# Mutating an antibody Fv against a putative monooxygenase

The target is a putative monooxygenase from Roseisalinus antarcticus.

Target sequence: MEQPVEQRLVAKITAVPGKEAELGQMLTRLVTDTRSEEGCLRYDLYQDPDDAGTWIFVENWASYEIWQKHVNGPGFQAFKKAIVGIAATGPYKFDDFA

Starting Fv, with heavy (HC) and light (LC) chains each numbered sequentially: VH: QVQLVQSGAEVKETGESLNISCKVSGNGNIHYYISWVRQMPGNGLEWMGRIYHDDSVTNYRPSFQGHVTISADKSTSTAYLQWRSLKASDTAMYYCARSLNIYLDDGDIVISFGIWGQGTMVTVSS VL: EIVMTQSPLTLPVTPGAPASISCRSSQSLVLSSGDNLLDWYLQKPGQSPQLLIYLASQRASGVPDRFSGSGSGTDFTLKISRVEAEDVGVYYCMQNYYGYDFGQGTRLEIK

The predicted pose of the binder on its target:
Amino acid sequence: MEQPVEQRLVAKITAVPGKEAELGQMLTRLVTDTRSEEGCLRYDLYQDPDDAGTWIFVENWASYEIWQKHVNGPGFQAFKKAIVGIAATGPYKFDDFA
Amino acid sequence: QVQLVQSGAEVKETGESLNISCKVSGNGNIHYYISWVRQMPGNGLEWMGRIYHDDSVTNYRPSFQGHVTISADKSTSTAYLQWRSLKASDTAMYYCARSLNIYLDDGDIVISFGIWGQGTMVTVSS
Amino acid sequence: EIVMTQSPLTLPVTPGAPASISCRSSQSLVLSSGDNLLDWYLQKPGQSPQLLIYLASQRASGVPDRFSGSGSGTDFTLKISRVEAEDVGVYYCMQNYYGYDFGQGTRLEIK
Repeated sequence: MEQPVEQRLVAKITAVPGKEAELGQMLTRLVTDTRSEEGCLRYDLYQDPDDAGTWIFVENWASYEIWQKHVNGPGFQAFKKAIVGIAATGPYKFDDFA
Repeated sequence: QVQLVQSGAEVKETGESLNISCKVSGNGNIHYYISWVRQMPGNGLEWMGRIYHDDSVTNYRPSFQGHVTISADKSTSTAYLQWRSLKASDTAMYYCARSLNIYLDDGDIVISFGIWGQGTMVTVSS
Repeated sequence: EIVMTQSPLTLPVTPGAPASISCRSSQSLVLSSGDNLLDWYLQKPGQSPQLLIYLASQRASGVPDRFSGSGSGTDFTLKISRVEAEDVGVYYCMQNYYGYDFGQGTRLEIK
């Protein structure tokens, strides 16, 4: 394999009831920081129109290995610690948009 | 967008061979499994086995190992379920299903059955 | 192989009433992460199965919020807050912790 395959992902995260706005602000900051990372091709945040407490990321990374570096990196790990008590479930990540 | 289209119903006799198909169409991820699920008349669902699109590696429920063969043709995005010699007990509806891959933070990958074909009814008479 | 046991096997429900379906596994389905590897599927009359719930509690795309899943370890529940006519069919739980095993199904009927 001469070129790494782009890793496309969807992520889903749901707030603790009453923490929806706080989670949204934290996710917005995560978007800004993550878009500056090398190999991040797309990192967009959407709120589920039918569930105000659920947020969807659409992510494109230059490779699976680069995405793993992001997940294991200090920025994302700090984010995971910060959302304790704020996120009820997730983030869950999927490689299928259907 | 993504659809699984299965081959048509089959009426066969015991001892005959059979090959049924499941074509994946539409724009989608190429990193998926195709599973085959059996539903005998009046009964529930039973997973038979799967094939990974990328490398054609198969896994079978032990009770089906050696009784059916799962294969794929990557050039046509089509998976197959094959019998060398049908039994009357093979009379059933057969579904194919494409994986929904769920990536967990600890590196585990969870496989759910996100998209299903329309089913292929196979009737085997003695 | 993990044995999946559903109850009840047949569930007649008055339209608009809630419904609850139980699923029990012969071994724990929880990962060290805390995630429970259990799906719910609905097979409407004459149709293919469709995914309703994954990871015990997460609704699949397009599934109405009147459907909810709960439970952990070996005991799981699917609830429908207000049953509608379109909800008629057979509900299956499935473990995807080790291999894939379905429950025997629960037929939901309108009474």

All structures and changes in binding are computational predictions, and none has been checked by experiment.

## Trial 1: HC G114R

HC G114R, within CDR-H3, is predicted to favor binding to the target. The glycine has no steady contact, whereas the arginine rests against target A98 and hydrogen-bonds to its backbone. HC N101 also gains backbone hydrogen bonding with target D95, while HC N29 loses its packing and HC Y103 its hydrogen bond there. The long, positive side chain probably suits the target's acidic C-terminal stretch. This variant becomes the baseline.

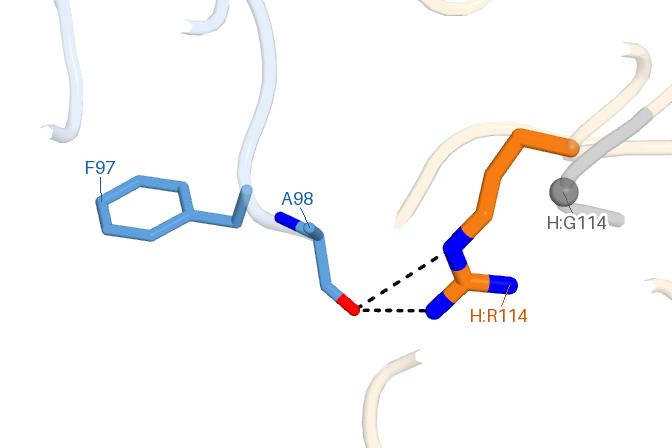
HC G114R near target F97 and A98, with the old residue in gray, the new one in orange and the target in blue. Dashes in these pictures mark polar contacts in a single prediction; the text follows the consensus of the predictions, so the two can differ.

## Trial 2: HC N29Y + HC D105F + HC G107D

Bearing these substitutions, the binder is predicted to bind more strongly. HC Y29 trades a hydrogen bond to the backbone of target D95 for one to Q7, and packs against V5, Q7 and D95. HC F105 extends the aspartate's packing on target K80 to I83 and P91, and its backbone hydrogen-bonds to K80. HC D107 forms a salt bridge with that lysine, where glycine offered nothing. LC S61 loses a backbone hydrogen bond with target A98.

A ring beside the lysine's hydrocarbon stem and a carboxylate at its tip plausibly complement it well, although no single mutation can take the credit. All three enter the baseline.

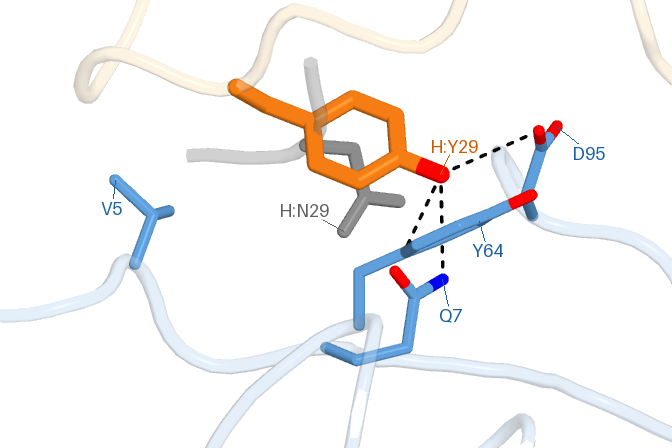
HC N29Y with target V5, Q7, Y64 and D95, the old binder superimposed on the new pose.

## Trial 3: HC D55E

The predicted outcome of HC D55E is a less stable complex. This CDR-H2 mutation keeps the charge and lengthens the side chain, but neither residue steadily touches the target. HC I30 gains packing against target V5, so the contacts do not explain the loss. The baseline keeps the aspartate.

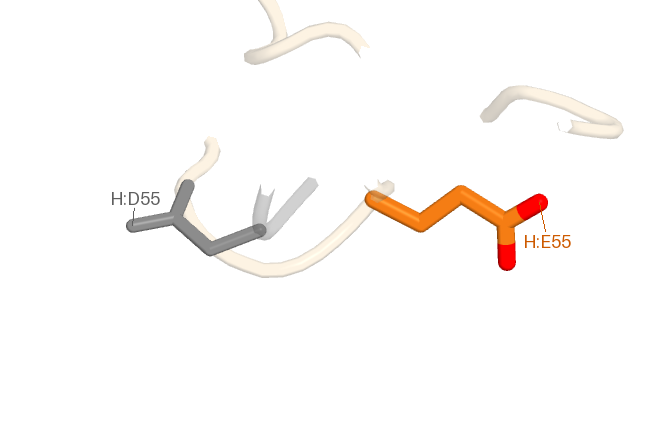
HC D55E, with no target residue near enough to show.

## Trial 4: HC Y29F + HC L100F + LC Q58L

With these mutations, predicted binding deteriorates versus the baseline. Without the hydroxyl, HC F29 loses the hydrogen bond to target Q7, and its packing goes too. LC L58 still lies against target Y92 but cannot hydrogen-bond to K12. HC F100 meets target F94 and D96 as the leucine does, and HC Y103 regains its hydrogen bond to target D95. The lost polar contacts may contribute, but the effects cannot be separated. The set is discarded.

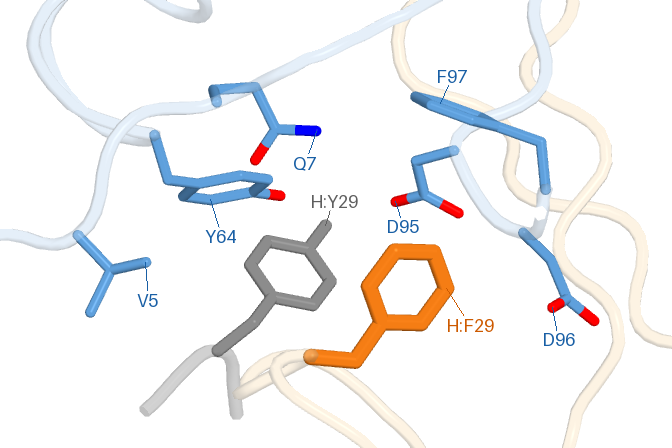
HC Y29F with target V5, Q7, Y64, D95, D96 and F97.

## Trial 5: HC Y29S + HC I30T + HC D54Y

These mutations within CDR-H1 and CDR-H2 have a roughly neutral influence on predicted binding. HC S29 replaces the tyrosine's contacts with a backbone hydrogen bond to target D96. HC T30 and HC Y54, at previously unengaged positions, graze target V5 and E65 respectively, and HC Y103 gains packing on target L9. Either these gains offset the missing ring, or it matters less than its contacts suggest. The baseline stands.

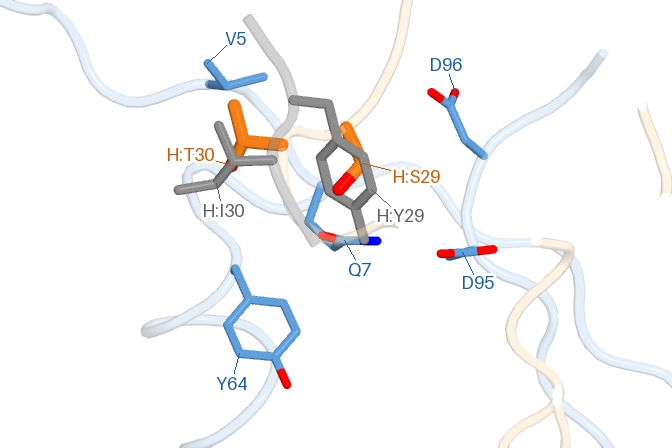
HC Y29S + HC I30T with target V5, Q7, Y64, D95 and D96.

## Trial 6: HC Y29S + HC S112T + LC Y97R

Carrying these substitutions, the binder is expected to bind with about the same strength. HC S29 now only brushes target D95, while HC 112 and LC 97 have no steady contact before or after. HC R114 gains packing on target F97. The tyrosine at HC 29 again appears replaceable, but the baseline is retained.

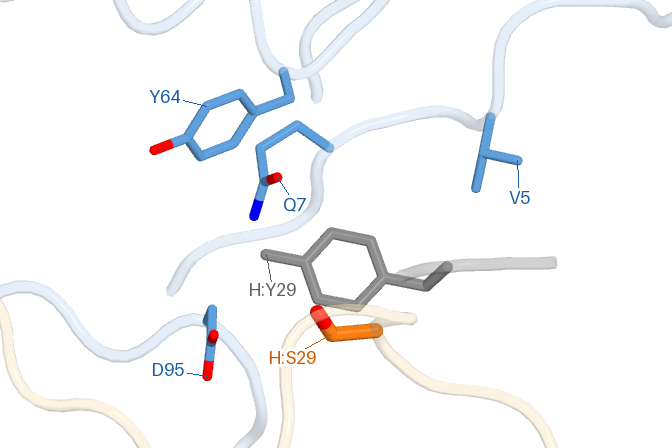
HC Y29S with target V5, Q7, Y64 and D95.

## Trial 7: HC Y29E + HC I115W + LC Q58Y

This combination greatly destabilizes the modelled complex. No reliable pose emerges, so the new contacts are unknown. The mutations replace the hydrogen-bond partners of target Q7 (HC Y29) and K12 (LC Q58), and add bulk at HC 115, which has no steady target contact. A glutamate near target D95 may also be repelled. None is kept.

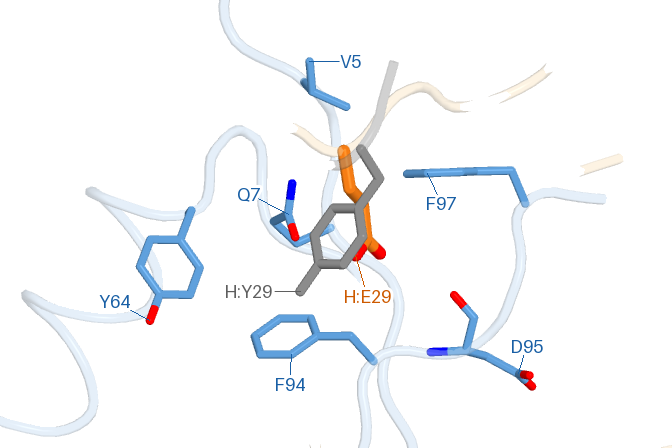
HC Y29E with target V5, Q7, Y64, F94, D95 and F97.

## Trial 8: HC L100V + HC F105L + LC L55N

Here predicted binding deteriorates sharply, and the binder cannot be placed with confidence. In the baseline, HC L100 packs against target F94 and D96, HC F105 against target K80, I83 and P91, and LC L55 against target Y92. Each replacement is smaller or more polar, so together they probably erode the hydrophobic contact. The baseline is unchanged.

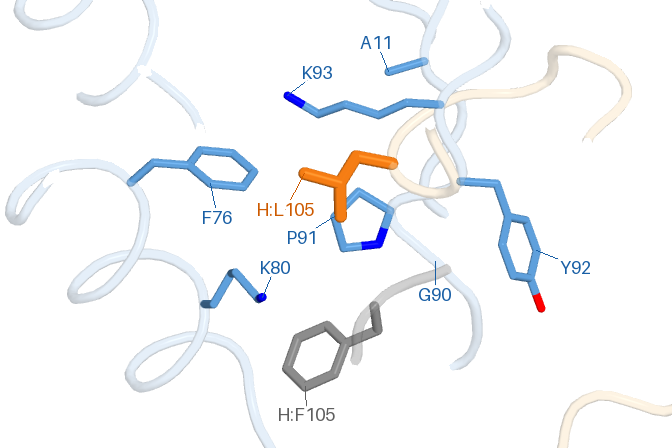
HC F105L overlaid on the earlier pose, with target A11, F76, K80, G90, P91, Y92 and K93.

## Trial 9: HC G28E

HC G28E, within CDR-H1, has an essentially neutral influence on computed binding. The glycine just grazes target V5, and the glutamate makes no lasting contact, which suggests a tolerant position at the rim. The mutation is not carried forward.

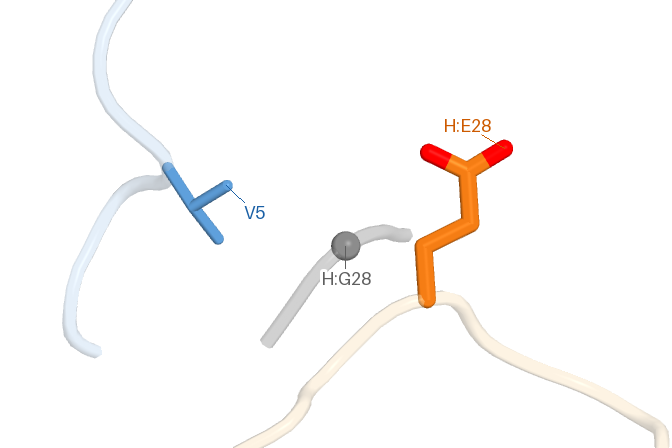
HC G28E with target V5.

## Trial 10: HC Y29N + HC I111R + LC A60L

Bearing these substitutions, the binder is predicted to bind far less strongly, with no dependable pose. HC 29 reverts to its starting asparagine, giving up the ring that lies against target V5, Q7 and D95. Neither HC I111 nor LC A60 steadily contacts the target. Since serine is tolerated at HC 29, the added charge or bulk elsewhere may be disturbing the loops. The set is dropped.

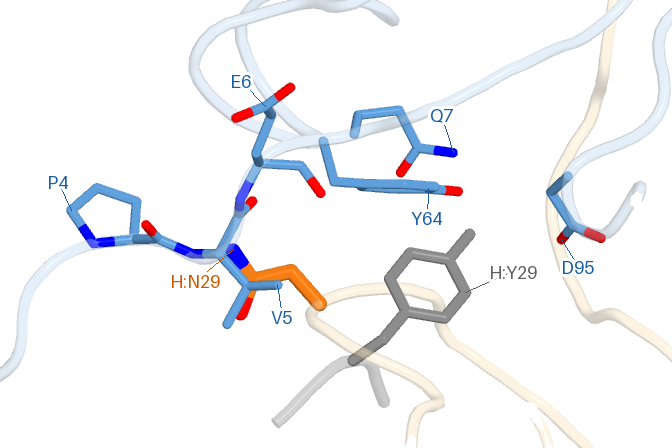
HC Y29N overlaid on the earlier pose, with target P4, V5, E6, Q7, Y64 and D95.

## Trial 11: HC N101H + HC F105Q + LC Y54V

The computed outcome is a far less stable complex, of uncertain geometry. In the baseline, HC N101 hydrogen-bonds to target D95, HC F105 covers target K80, I83 and P91, and LC Y54 meets target F94. Histidine may upset the hydrogen bonding, glutamine may be too polar for its patch, and valine may be too short. The trial cannot distinguish these causes, and the baseline stays.

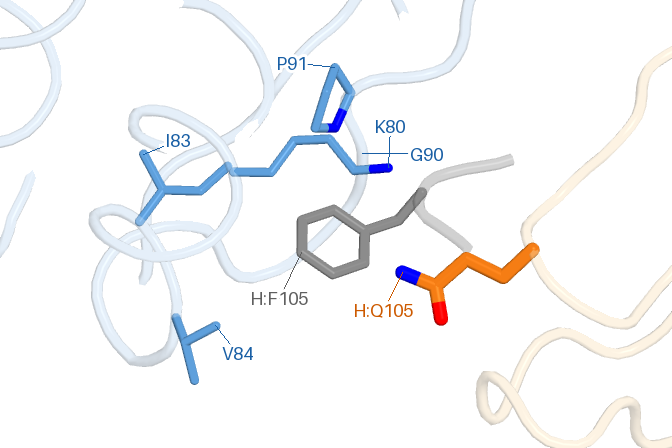
HC F105Q overlaid on the earlier pose, with target K80, I83, V84, G90 and P91.

## Trial 12: HC N101E

With HC N101E alone, predicted binding falls far below the baseline, and no trustworthy pose remains. The asparagine packs against target D95 and hydrogen-bonds to it through both backbone and side chain. Glutamate is longer, lacks the amide's hydrogen-bond donor and brings a negative charge toward an aspartate, so it probably spoils a close polar fit. The asparagine is kept.

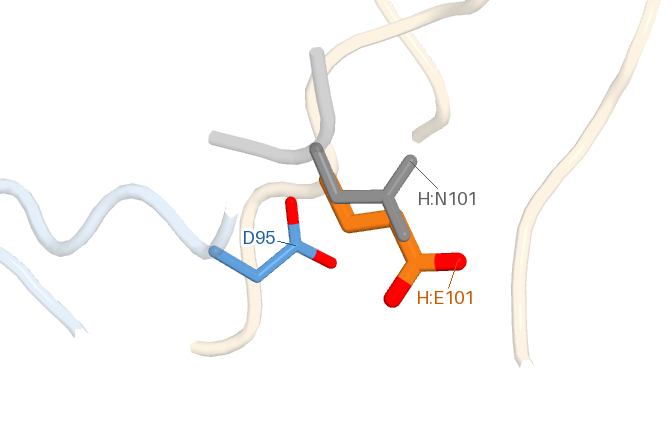
HC N101E overlaid on the earlier pose, with target D95.

## Trial 13: HC G28S + HC S99G + HC N101D

These mutations within CDR-H1 and CDR-H3 strongly disfavor predicted binding, again leaving the pose unresolved. HC G28 and HC S99 have little or no target contact, although glycine at HC 99 could loosen the loop. Aspartate matches asparagine in size, so the result is consistent with target D95 needing a hydrogen-bond donor opposite it, without isolating that effect. The set is rejected.

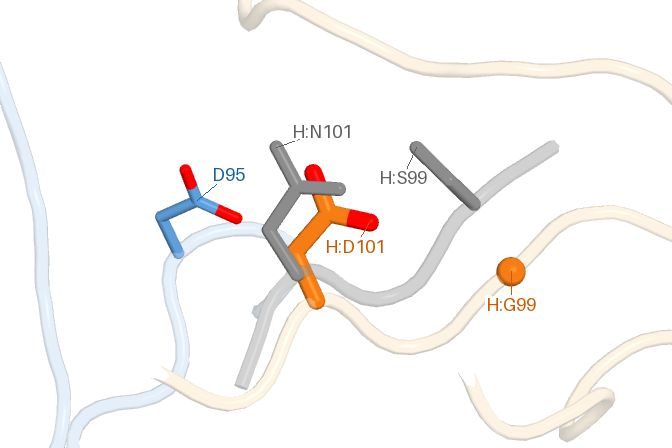
HC N101D + HC S99G with target D95.

## Trial 14: HC Y33W + HC I34V + HC F113L

Carrying these substitutions, the binder is expected to bind more strongly. None of these CDR-H1 and CDR-H3 positions steadily touches the target before or after, so contacts do not account for the gain. Repacking within the antibody may support the binding loops better. All three join the baseline.

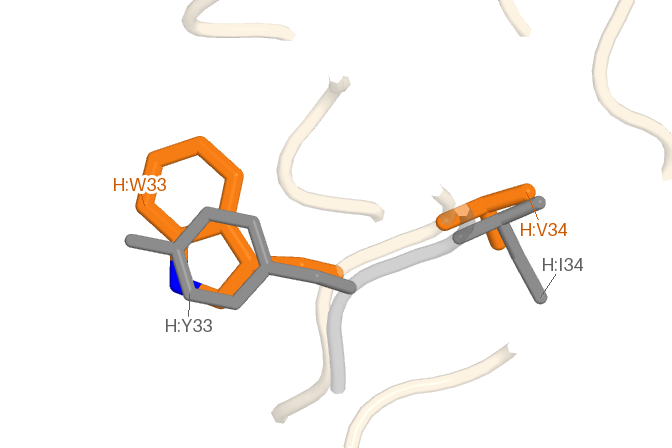
HC Y33W + HC I34V, with no target residue near enough to show.

## Trial 15: HC I102V

HC I102V destabilizes the modelled complex. At this CDR-H3 position, both side chains only skim target Y92, K93 and F94. Losing a methylene group may loosen local packing, but the contacts show no clear cause. The baseline keeps isoleucine.

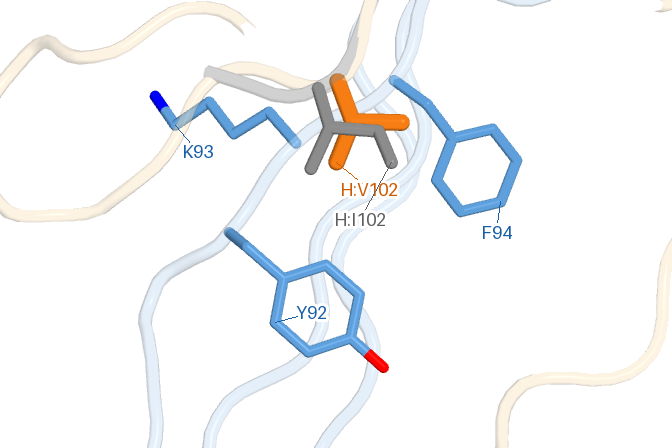
HC I102V with target Y92, K93 and F94.

## Trial 16: HC Y103E + HC R114N + LC Q58Y

With this set, predicted binding deteriorates severely, and the pose is undetermined. In the baseline, HC Y103 packs against target W67 and K93 and pairs with the K93 backbone. HC R114 by now forms a salt bridge with target D96, and LC Q58 engages target K12 and Y92. Removing aromatic packing while making CDR-H3 more negative beside an acidic stretch is a plausible cause. Nothing is carried forward.

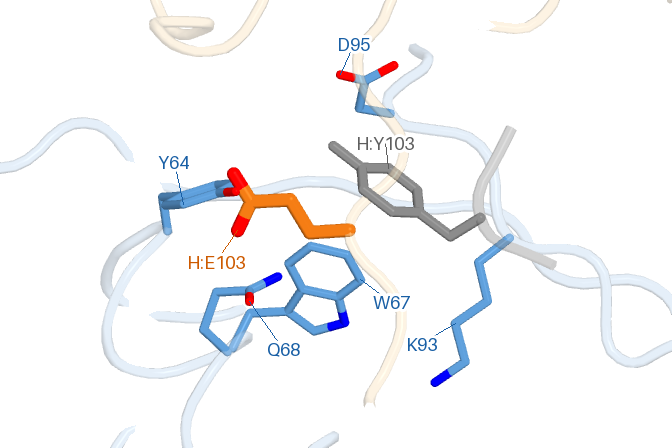
HC Y103E overlaid on the earlier pose, with target Y64, W67, Q68, K93 and D95.

## Trial 17: LC Y54I

LC Y54I, within the framework next to CDR-L2, is predicted to favor binding. The tyrosine at this stage makes only glancing contact with target F94, whereas isoleucine packs against it. HC N101 regains a backbone-to-backbone hydrogen bond with target D95, and LC D35 gains packing on target Y92. The compact, branched side chain may let the target strand settle closer. This variant becomes the baseline.

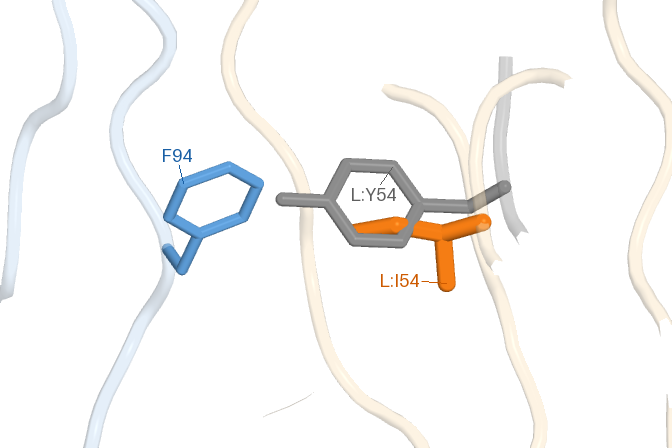
LC Y54I with target F94.

## Trial 18: HC Y29F + LC D35L + LC L55G

Bearing these substitutions, the binder is predicted to bind far less strongly, and in a different pose. LC D35L removes a hydrogen bond and packing with target Y92, and LC L55G removes further packing on the same ring. Neither new residue holds a contact. HC F29 leaves target V5 and Q7 for I56. Losing the LC hold on target Y92 may be what lets the binder shift. The set is discarded.

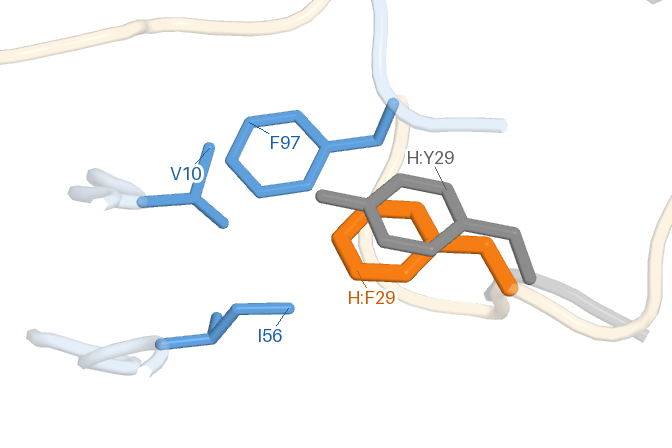
HC Y29F with target V10, I56 and F97, the old binder superimposed on the new pose.

## The resulting design

The best design is that of trial 17, carrying HC N29Y + HC Y33W + HC I34V + HC D105F + HC G107D + HC F113L + HC G114R + LC Y54I. Its interface is modelled with confidence, and its predicted binding is far better than at the start.

Final sequence: VH: QVQLVQSGAEVKETGESLNISCKVSGNGYIHYWVSWVRQMPGNGLEWMGRIYHDDSVTNYRPSFQGHVTISADKSTSTAYLQWRSLKASDTAMYYCARSLNIYLFDDDIVISLRIWGQGTMVTVSS VL: EIVMTQSPLTLPVTPGAPASISCRSSQSLVLSSGDNLLDWYLQKPGQSPQLLIILASQRASGVPDRFSGSGSGTDFTLKISRVEAEDVGVYYCMQNYYGYDFGQGTRLEIK

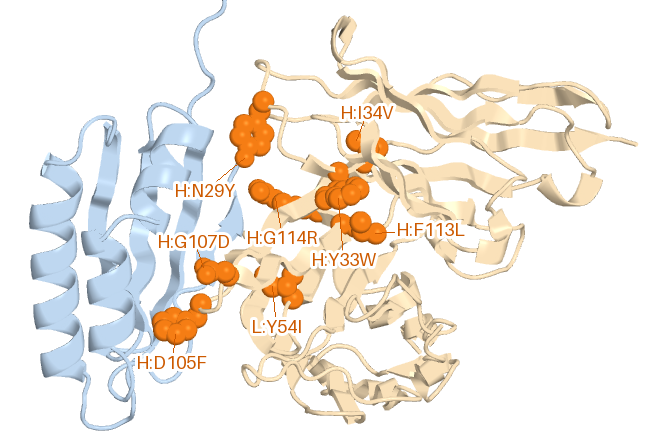
The final complex, with the target in pale blue, the binder in pale orange and the side chains that differ from the start as orange spheres.

## What this target wants from a binder

The predictions favor a CDR-H3 that runs along target Y92 to D95, pairing backbones through HC N101 and HC Y103. Asparagine at HC 101, facing target D95, is the clearest side-chain preference, while the ring of HC Y103 lies against target L9, W67 and K93. Target F94 suits aliphatic partners: HC L100, HC I102 and LC I54. Target Y92 is held by HC L104 and LC L55, with a hydrogen bond from LC D35.

Around this core, the favored design matches charges, setting HC D107 against target K80 and HC R114 against target D96. It places the aromatic HC F105 on target K80, I83, G90 and P91, and the polar LC Q58 beside target K12. HC Y29 reaches target V5 and Q7, although variants with serine there fare about as well.

Above all, the predictions argue against an acid at HC 101. They also disfavor shortening HC I102 and, on the evidence of combined mutations, stripping hydrophobic side chains from the partners of target P91, Y92 and F94. Positions without target contacts need care too, since changing them can move predicted binding in either direction.